# Fitting a minibinder to an SgcJ/EcaC family oxidoreductase

This site poses a mixed chemical problem: leucine and isoleucine side chains on a short helix, which favor burial, lie beside arginines, which are costly to bury without polar partners. The target is an SgcJ/EcaC family oxidoreductase from Actinomycetes, possibly a single domain of it, and the binder is an 85-residue helical protein. Every structure and outcome here is computed, and none is measured.

Target sequence: MVGLFERQAATWNAGDAAGYAACFTLDAEYVTWVGTRYRGRADIERSHAALFRRFLRGTTMRWEIISVRTLAGGTAVVLTRGDVAKPRPRRLTRVQTYVVVDSPEGLQVASFHNTRRRPLIESLSFRAAPQTRPAG

Starting binder: GSSRSERLRRAVREGNYEALIEVASELIEAQENGEDVADDFKVIIRYLAKNGASLADLEEFEDLVEDNDAKGLADFLRRMQRRQR

Predicted structure:
């Protein structure tokens, strides 16, 4: 599990779109924090090749596993904190869900969904409706 | 001598935007240095929400805080002050 995330970060940090996309299954679902959906490894590679030349150039990825929940068939749901920034993230402002499968090529991501936390606005909701606070 | 949190609570209690801008700048600097100042920013966003800030205003505030944009935050708070009239 950790090796998959290390490989993902290493390929991102190198600007290696092909290596980054190889962390994903051929038919992977990929949703960015702004809601853009890429469908399949080829779409992930093509989009990130362009991004690594422009907006993502020089960025590094940091990540932290929050939880791993093993399901049947060698599938796991992994929650992470993460972020990318130049030269590197000082805070991890994204919460992410990964569906990880055990494939013939090793562990790969079948689905990725990125979310940006809004803790200040969230605090207004928790104050107005305390029942919405997470239990734990 | 007043702590930063004490100066913040007084600024919001009195509606003193000059003091609020000063404390907000200090909070950004502290956050850049790795200090956990989230509770202080929650005091500010609550004040803004009670005093006419729209959802878009609150989103702009949180973006500026996330980006450690001290100049942008000061400019934002001056705009909020002008709307109080």
């Amino acid at each position: 599990m950790v090796g998959l995330f290390e490989r993902q970060a290493a390929t991102w940090n190198a600007g290696d779109a092909a290596g980054y996309a190889a962390c994903f299954t051929l038919d992977a679902e990929y949703v960015t924090w702004v809601g853009t959906r890429y469908r399949g490894r080829a779409d992930i590679e093509r989009s990130h090749a362009a991004l690594f030349r422009r907006f993502l150039r020089g960025t590094t990825m940091r990540w932290e596993i929050i939880s791993v929940r093993t399901l049947a068939g060698g599938t796991a749901v992994v929650l992470t904190r993460g972020d990318v920034a130049k030269p590197r993230p000082r805070r991890l402002t994204r919460v992410q869900t990964y569906v990880v499968v055990d494939s013939p090529e090793g562990l790969q991501v079948a689905s990725f969904h990125n979310t940006r936390r809004r803790p200040l606005i969230e605090s207004l909701s928790f104050r107005a409706a305390p029942q919405t606070r997470p239990a734990g | 001598g007043s702590s930063r949190s004490e100066r913040l609570r007084r600024a919001v209690r009195e509606g003193n935007y000059e003091a609020l801008i000063e404390v907000a700048s200090e909070l950004i600097e502290a956050q850049e240095n790795g200090e956990d100042v989230a509770d202080d920013f929650k005091v500010i966003i609550r004040y803004l929400a009670k005093n006419g800030a729209s959802l878009a205003d609150l989103e702009e505030f949180e973006d500026l805080v996330e980006d450690n944009d001290a100049k942008g935050l000061a400019d934002f708070l001056r705009r909020m002050q002008r709307r109080q009239r």

The target's helix carries Pro119, Leu120, Ile121, Ser123, Leu124 and Arg127. Nearby, its strands supply Arg94 and Arg116, and its loops Arg90, Arg91, Thr93 and Arg118. All edits are in the binder. Each mutant is made from, and compared with, the best design so far, and its edits are carried forward only where stated.

## The target helix and its flanking arginines

In binder helix 4, Leu58 rests on target Ile121, and Asp63 forms salt bridges with target Arg116 and Arg118. Say whether L58A/D63Y raises binding.

Result: It doesn't; predicted binding falls sharply, and no reliable complex emerges. Shrinking a nonpolar contact and removing a negative charge could each be costly.

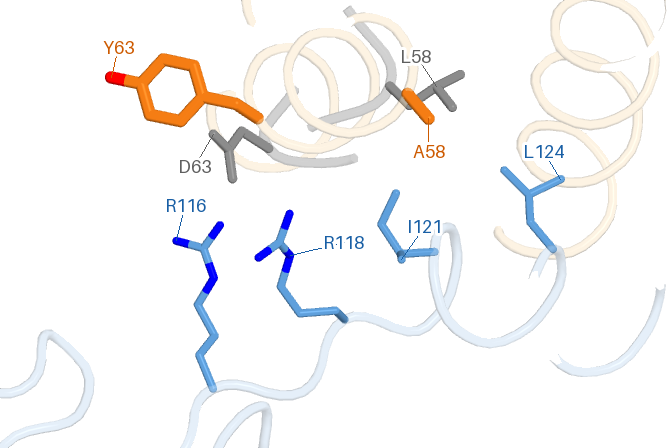
L58A/D63Y near target Arg116, Arg118, Ile121 and Leu124, with old side chains gray, new ones orange and target residues blue. Dashes in these pictures mark polar contacts in a single prediction; the discussion ignores those that don't recur across predictions.

Binder Glu32, in helix 2, makes a backbone hydrogen bond with target Arg90, while Lys42, in helix 3, touches target Ser123. How would E32W/K42L change the interaction?

Result: It would weaken it, by prediction. Trp32 keeps the bond and lies against Arg90, and Leu42 still meets Ser123. However, binder Ala49 and Val65 lose target Leu124 and Leu120, so the added hydrophobicity may come with a poorer fit.

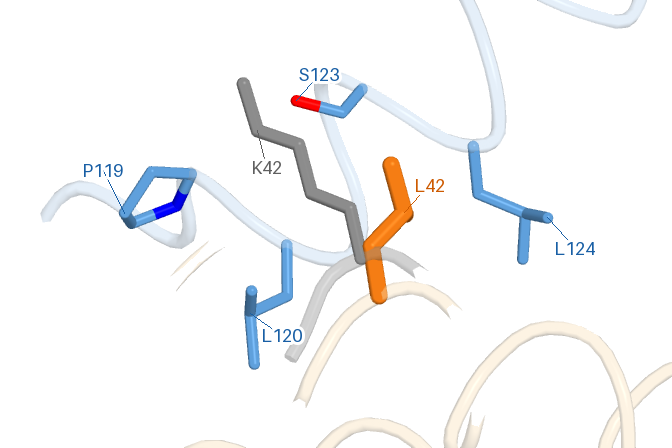
K42L beside target Pro119, Leu120, Ser123 and Leu124.

Binder Glu32 bonds to target Arg90, and Glu59, in helix 4, leans on target Ile121. Is E32K/E59Y a weaker or stronger partner?

Result: Apparently neither, as modelled. Lys32 only grazes Arg90, Tyr59 covers both target Arg118 and Ile121, and binder Leu58 leaves Ile121. The gains and losses may cancel.

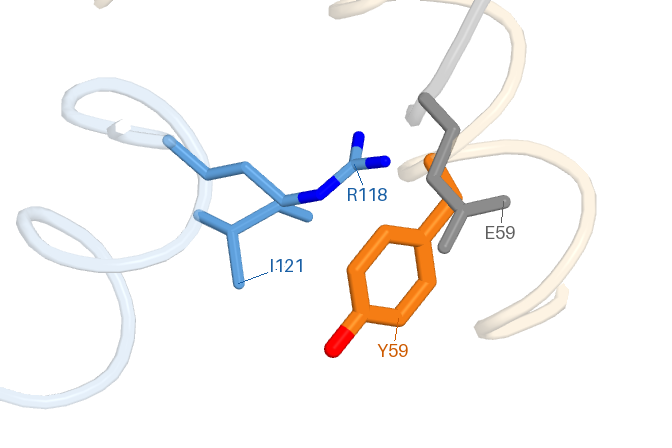
E59Y beside target Arg118 and Ile121.

Binder Glu59 touches target Ile121. Glu66, further along helix 4, forms salt bridges with target Arg94 and Arg116, a hydrogen bond with Thr93 and a backbone bond with Arg91. If E59Y/E66Y were made, would it lose grip?

Result: No, its predicted grip stays about the same. Tyr59 again adds Arg118 as binder Leu58 leaves Ile121. Tyr66 keeps the backbone bond and lies against Thr93 and Arg116, suggesting that ring packing can offset the lost salt bridges.

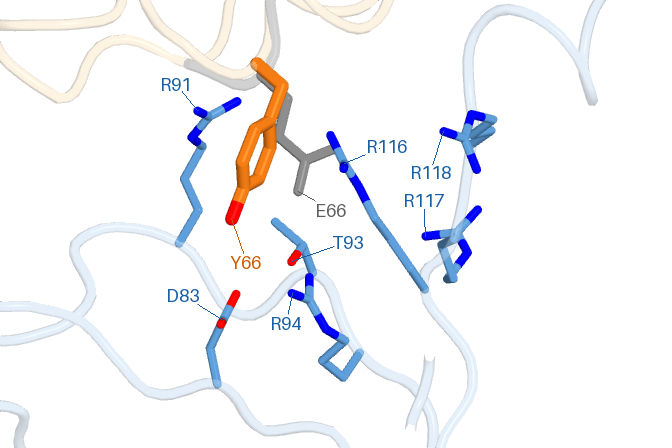
E66Y among target Asp83, Arg91, Thr93, Arg94, Arg116, Arg117 and Arg118.

Binder Ile45, in helix 3, nestles against target Leu120, Ile121 and Leu124. In helix 2, Gln31 brushes target Arg91, while Glu18 and Ile28 have no lasting contact. Would E18S/I28F/Q31R/I45F hurt the binder's grip?

Result: Yes, it is expected to weaken binding. Phe45 keeps the same partners, but binder Phe41 loses Leu120 and Ala49 loses Leu124. The ring may crowd the patch, and Arg31 brings a like charge near Arg91; neither effect is isolated.

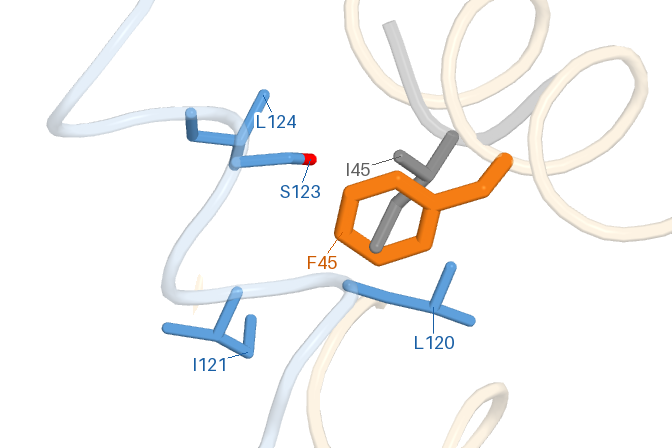
I45F against target Leu120, Ile121, Ser123 and Leu124.

Binder Glu62, in helix 4, hydrogen-bonds to the backbone of target Leu120 and Ile121, while Glu66 pairs with target Arg94 and Arg116. Does E62D/E66Y sacrifice binding strength?

Result: No, computed strength is preserved. The shorter Asp62 trades the backbone bonds for salt bridges with target Arg116 and Arg118, and Tyr66 hydrogen-bonds to target Thr93 and Arg94. Binder Ile45, Leu58 and Glu59 slip off Ile121, perhaps offsetting those gains.

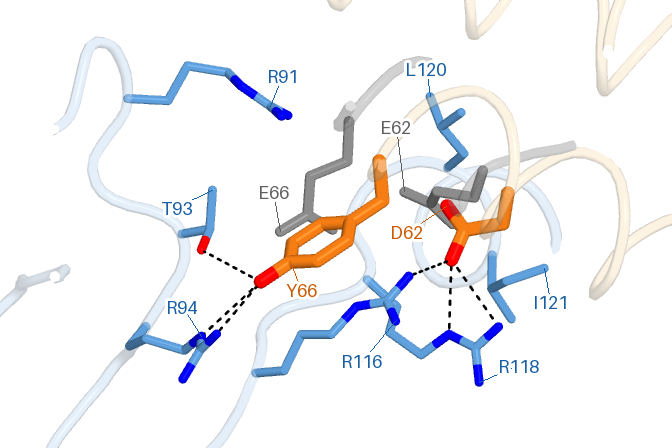
E62D/E66Y near target Arg91, Thr93, Arg94, Arg116, Arg118, Leu120 and Ile121.

## The arginine loop and the nonpolar patch

Binder Ala38, in helix 3, just reaches target Leu120, and Asn68, in the loop after helix 4, has no regular partner. Say whether A38T/N68E raises binding.

Result: It does, in the prediction, and both edits are carried forward. Glu68 forms salt bridges with target Arg90 and Arg91, while Thr38 remains marginal. The new charge pairing is the likelier cause, though it is not tested alone.

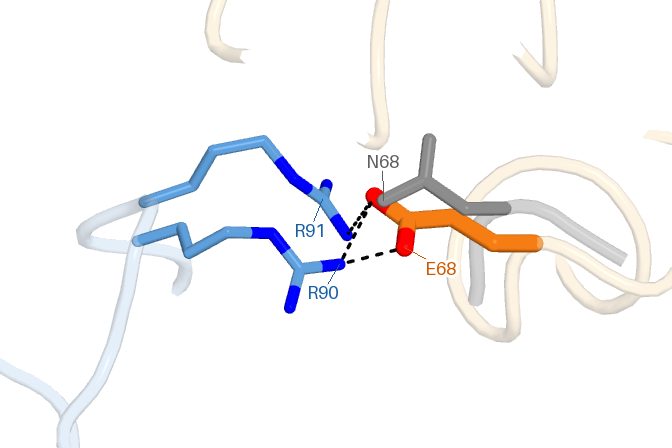
N68E beside target Arg90 and Arg91.

Binder Phe41, in helix 3, sits on target Leu120, and Glu62 bonds to the backbone of target Leu120 and Ile121. How would F41Y/E62W change the interaction?

Result: It would greatly weaken the predicted interaction, leaving no dependable pose. Tryptophan cannot accept hydrogen bonds as a carboxylate does, and tyrosine's hydroxyl may suit the leucine contact poorly.

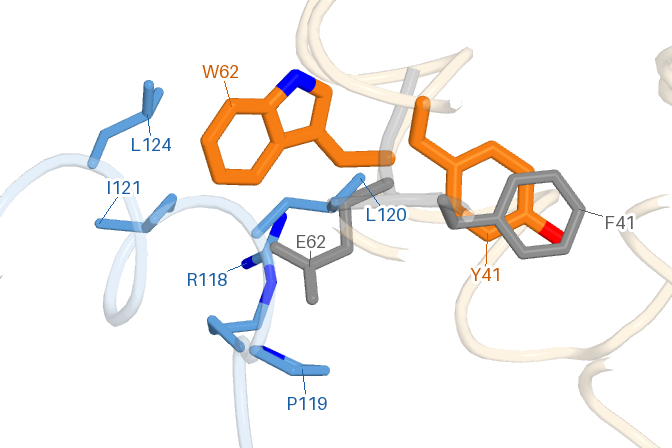
F41Y/E62W near target Arg118, Pro119, Leu120, Ile121 and Leu124.

Binder Gln31 touches target Arg91, Glu32 bonds to target Arg90, Lys42 meets target Ser123, and Val65, in helix 4, meets target Leu120. Is Q31E/E32R/K42L/V65M a weaker or stronger partner?

Result: Much weaker, the model suggests. Glu31 gains a salt bridge with Arg91, but Arg32 hardly reaches Arg90. Leu42 and Met65 both contact Leu120, while binder Phe61 loses it, Ile45 loses target Ile121 and Ala49 loses target Leu124. Disturbed packing may outweigh the new ion pair.

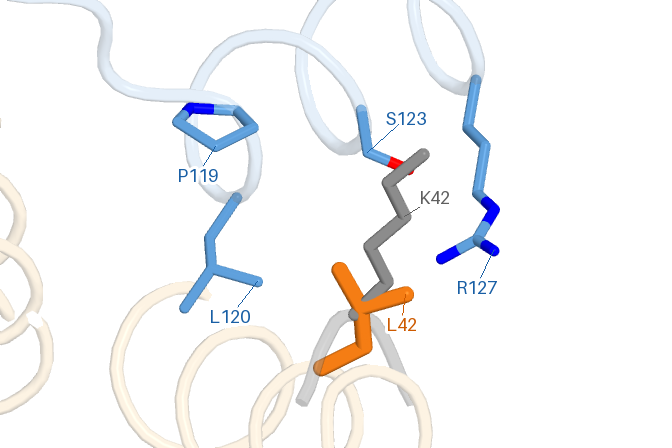
K42L near target Pro119, Leu120, Ser123 and Arg127.

Binder Glu32 bonds to target Arg90, and Leu58 skims target Ile121 and Leu124. Asp63 pairs with target Arg116 and Arg118, and Glu68 with Arg90 and Arg91. If E32T/L58W/D63W/E68Q were made, would it lose grip?

Result: Yes, its predicted grip loosens drastically, and its placement becomes uncertain. Stripping acids from an arginine-rich site while adding bulky rings plausibly harms both charge and shape matching.

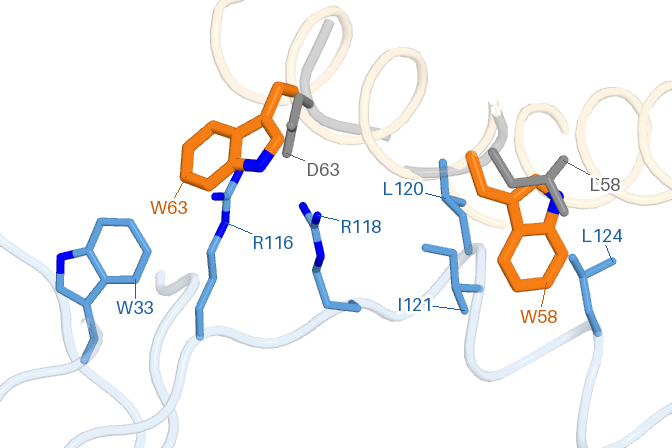
L58W/D63W laid onto the earlier pose, near target Trp33, Arg116, Arg118, Leu120, Ile121 and Leu124.

Binder Glu32 bonds to target Arg90, Phe41 and Glu59 touch target Leu120 and Ile121 respectively, and Glu66 pairs with target Arg94 and Arg116. Would E32Y/F41L/E59S/E66Y hurt the binder's grip?

Result: Yes, severely by prediction, with no trustworthy complex. Because Tyr66 is tolerated in earlier mutants, suspicion falls on the smaller side chains at 41 and 59, or on the combined loss of acids.

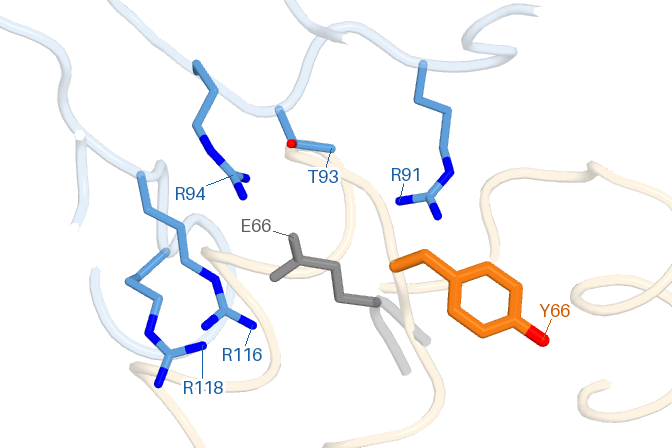
E66Y laid onto the earlier pose, near target Arg91, Thr93, Arg94, Arg116 and Arg118.

## The edges of the site and the binder's outer surface

Binder Arg46, in helix 3, lies against target Leu124 and the like-charged Arg127. Glu66 pairs with target Arg94 and Arg116. Does R46Y/E66Y sacrifice binding strength?

Result: No, predicted strength improves, and both edits are carried forward. Tyr46 covers Leu124 and Arg127 without the repulsion. Tyr66 rests on target Thr93 and Arg116 and hydrogen-bonds to Arg94. Earlier Tyr66 mutants bring no gain, which points toward Tyr46, though the backgrounds differ.

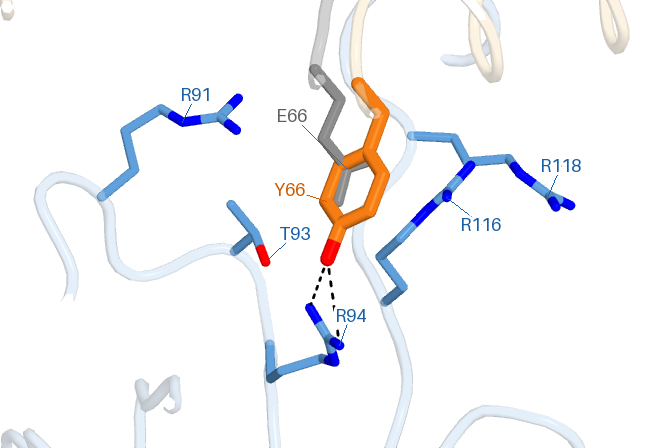
E66Y among target Arg91, Thr93, Arg94, Arg116 and Arg118.

Neither binder Ser2, near the N terminus, nor Asp75, in helix 5, has a persistent target contact. Say whether S2I/D75R raises binding.

Result: It doesn't; predicted binding drops steeply and no convincing pose remains. The contacts do not explain this, although added positive charge could be unfavorable against so basic a site.

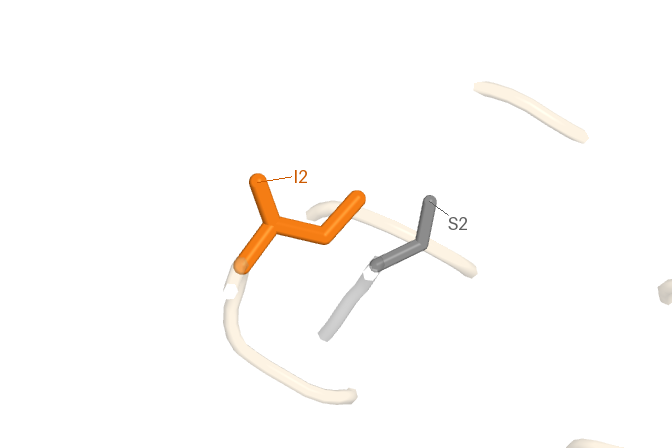
S2I laid onto the earlier pose, with no target residue close enough to draw.

Binder Tyr46 covers target Leu124 and Arg127, while Tyr66 engages target Arg91, Thr93, Arg94 and Arg116. How would Y46R/Y66D change the interaction?

Result: It would weaken it greatly, as modelled. The binder adopts a different pose in which neither new residue holds the target. This mutant differs from the earlier A38T/N68E design only by having aspartate for glutamate at 66, suggesting that this position needs reach that charge alone cannot replace.

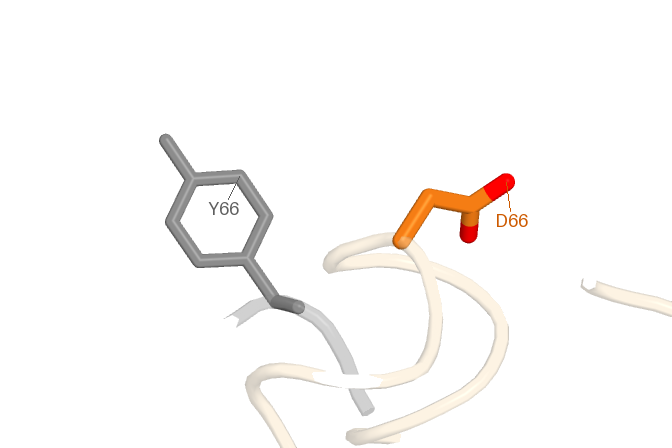
Y66D with the old binder laid onto the new pose and no target residue close enough to draw.

## The start of the target helix and the neighboring loop

Binder Gln31 contacts target Arg90 and Arg91, and Glu32 grazes Arg90. Ile45 sits on target Leu120, Ile121 and Leu124, and Glu62 bonds to that helix's backbone. Is Q31W/E32D/I45Y/E62Q a weaker or stronger partner?

Result: Far weaker, it appears from the prediction, with no settled pose. A ring at 45 again accompanies a loss, and Gln62 removes a charge suited to the positive start of a helix, but the blame cannot be divided.

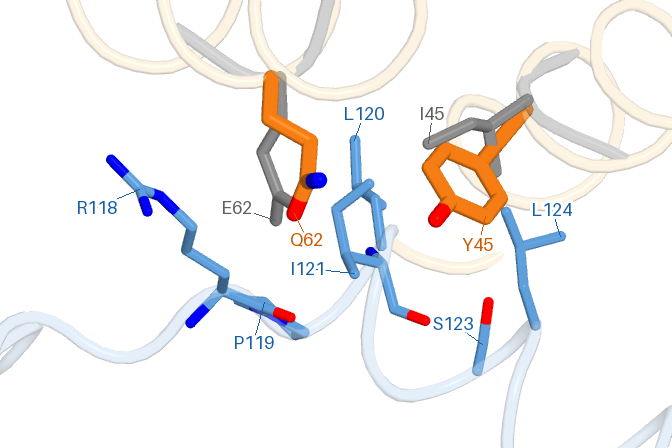
I45Y/E62Q laid onto the earlier pose, near target Arg118, Pro119, Leu120, Ile121, Ser123 and Leu124.

Binder Ser5, in helix 1, and Ser54, in a loop, have no steady partners. Glu59 touches target Ile121, and Glu62 bonds to the backbone of target Leu120 and Ile121. If S5T/S54T/E59Y/E62D were made, would it lose grip?

Result: No, its predicted grip tightens, and all four edits are carried forward. Tyr59 spans target Arg118 and Ile121, and Asp62 pairs with target Arg116 and Arg118; neither threonine engages the target. E59Y and E62D each appear in earlier neutral mutants, so the gain may depend on their combination or the changed background.

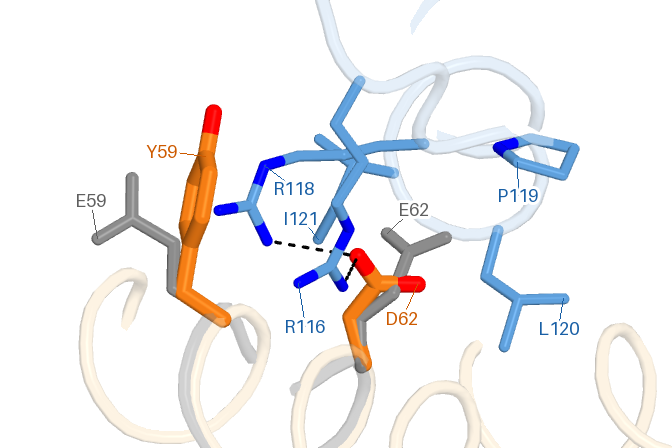
E59Y/E62D near target Arg116, Arg118, Pro119, Leu120 and Ile121.

Binder Leu58 now rests on target Leu124, and Asp62 pairs with target Arg116 and Arg118. Would L58A/D62W hurt the binder's grip?

Result: Yes, predicted binding weakens heavily, and the binder cannot be placed reliably. Lost packing and lost salt bridges are both plausible causes.

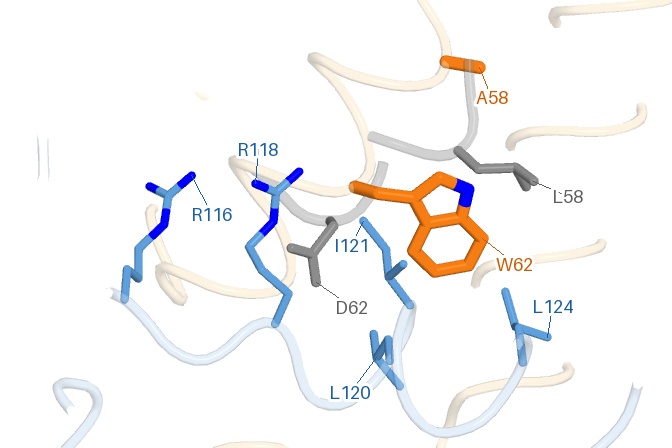
L58A/D62W near target Arg116, Arg118, Leu120, Ile121 and Leu124.

Binder Glu32 makes its backbone bond with target Arg90, while Asn33, also in helix 2, has no lasting contact. Does E32K/N33D sacrifice binding strength?

Result: No, computed strength is preserved, and the best design so far stays unchanged. Lys32 keeps the bond and Asp33 finds no partner. A backbone contact plausibly tolerates charge reversal, especially with an acid added next door.

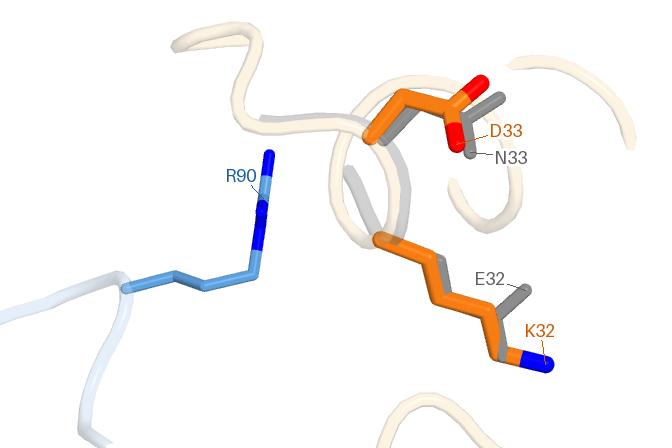
E32K/N33D beside target Arg90.

## The whole interface

The best design overall carries S5T/A38T/R46Y/S54T/E59Y/E62D/E66Y/N68E. It is predicted to bind far better than the starting binder, with a confidently modelled interface.

Final binder: GSSRTERLRRAVREGNYEALIEVASELIEAQENGEDVTDDFKVIIYYLAKNGATLADLYEFDDLVYDEDAKGLADFLRRMQRRQR

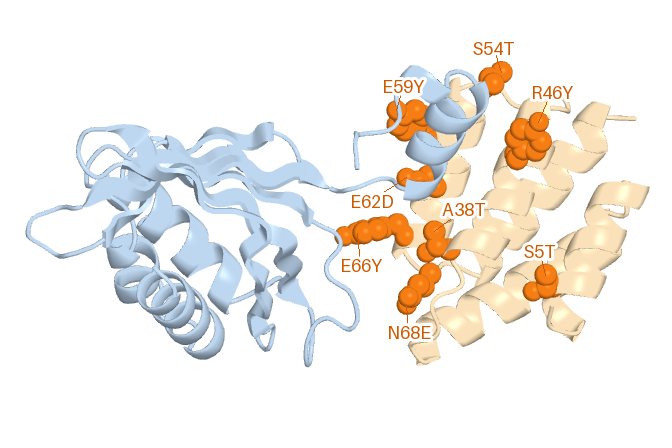
The final complex, with the target pale blue, the binder pale orange and side chains that differ from the start as orange spheres.

The predictions favor a nonpolar center bordered by acids and tyrosines, although most evidence comes from combined edits. Binder Phe41, Ile45, Leu58, Phe61 and Val65 cover target Leu120 and Leu124, with Lys42 alongside at target Ser123. Binder Asp62 and Asp63 pair with target Arg116 and Arg118, and Glu68 pairs with target Arg90. Tyrosines at binder positions 46, 59 and 66 lie against target Arg127, Arg118 and Arg116 respectively, with Tyr66 also supplying hydrogen bonds. Position 32 contributes a backbone bond and can accept lysine.

The predictions argue against resizing the central nonpolar side chains, putting leucine at 42, removing the acid at 62 or 63, or shortening position 66 to aspartate. They also favor caution about adding arginine to the binder, even away from the interface.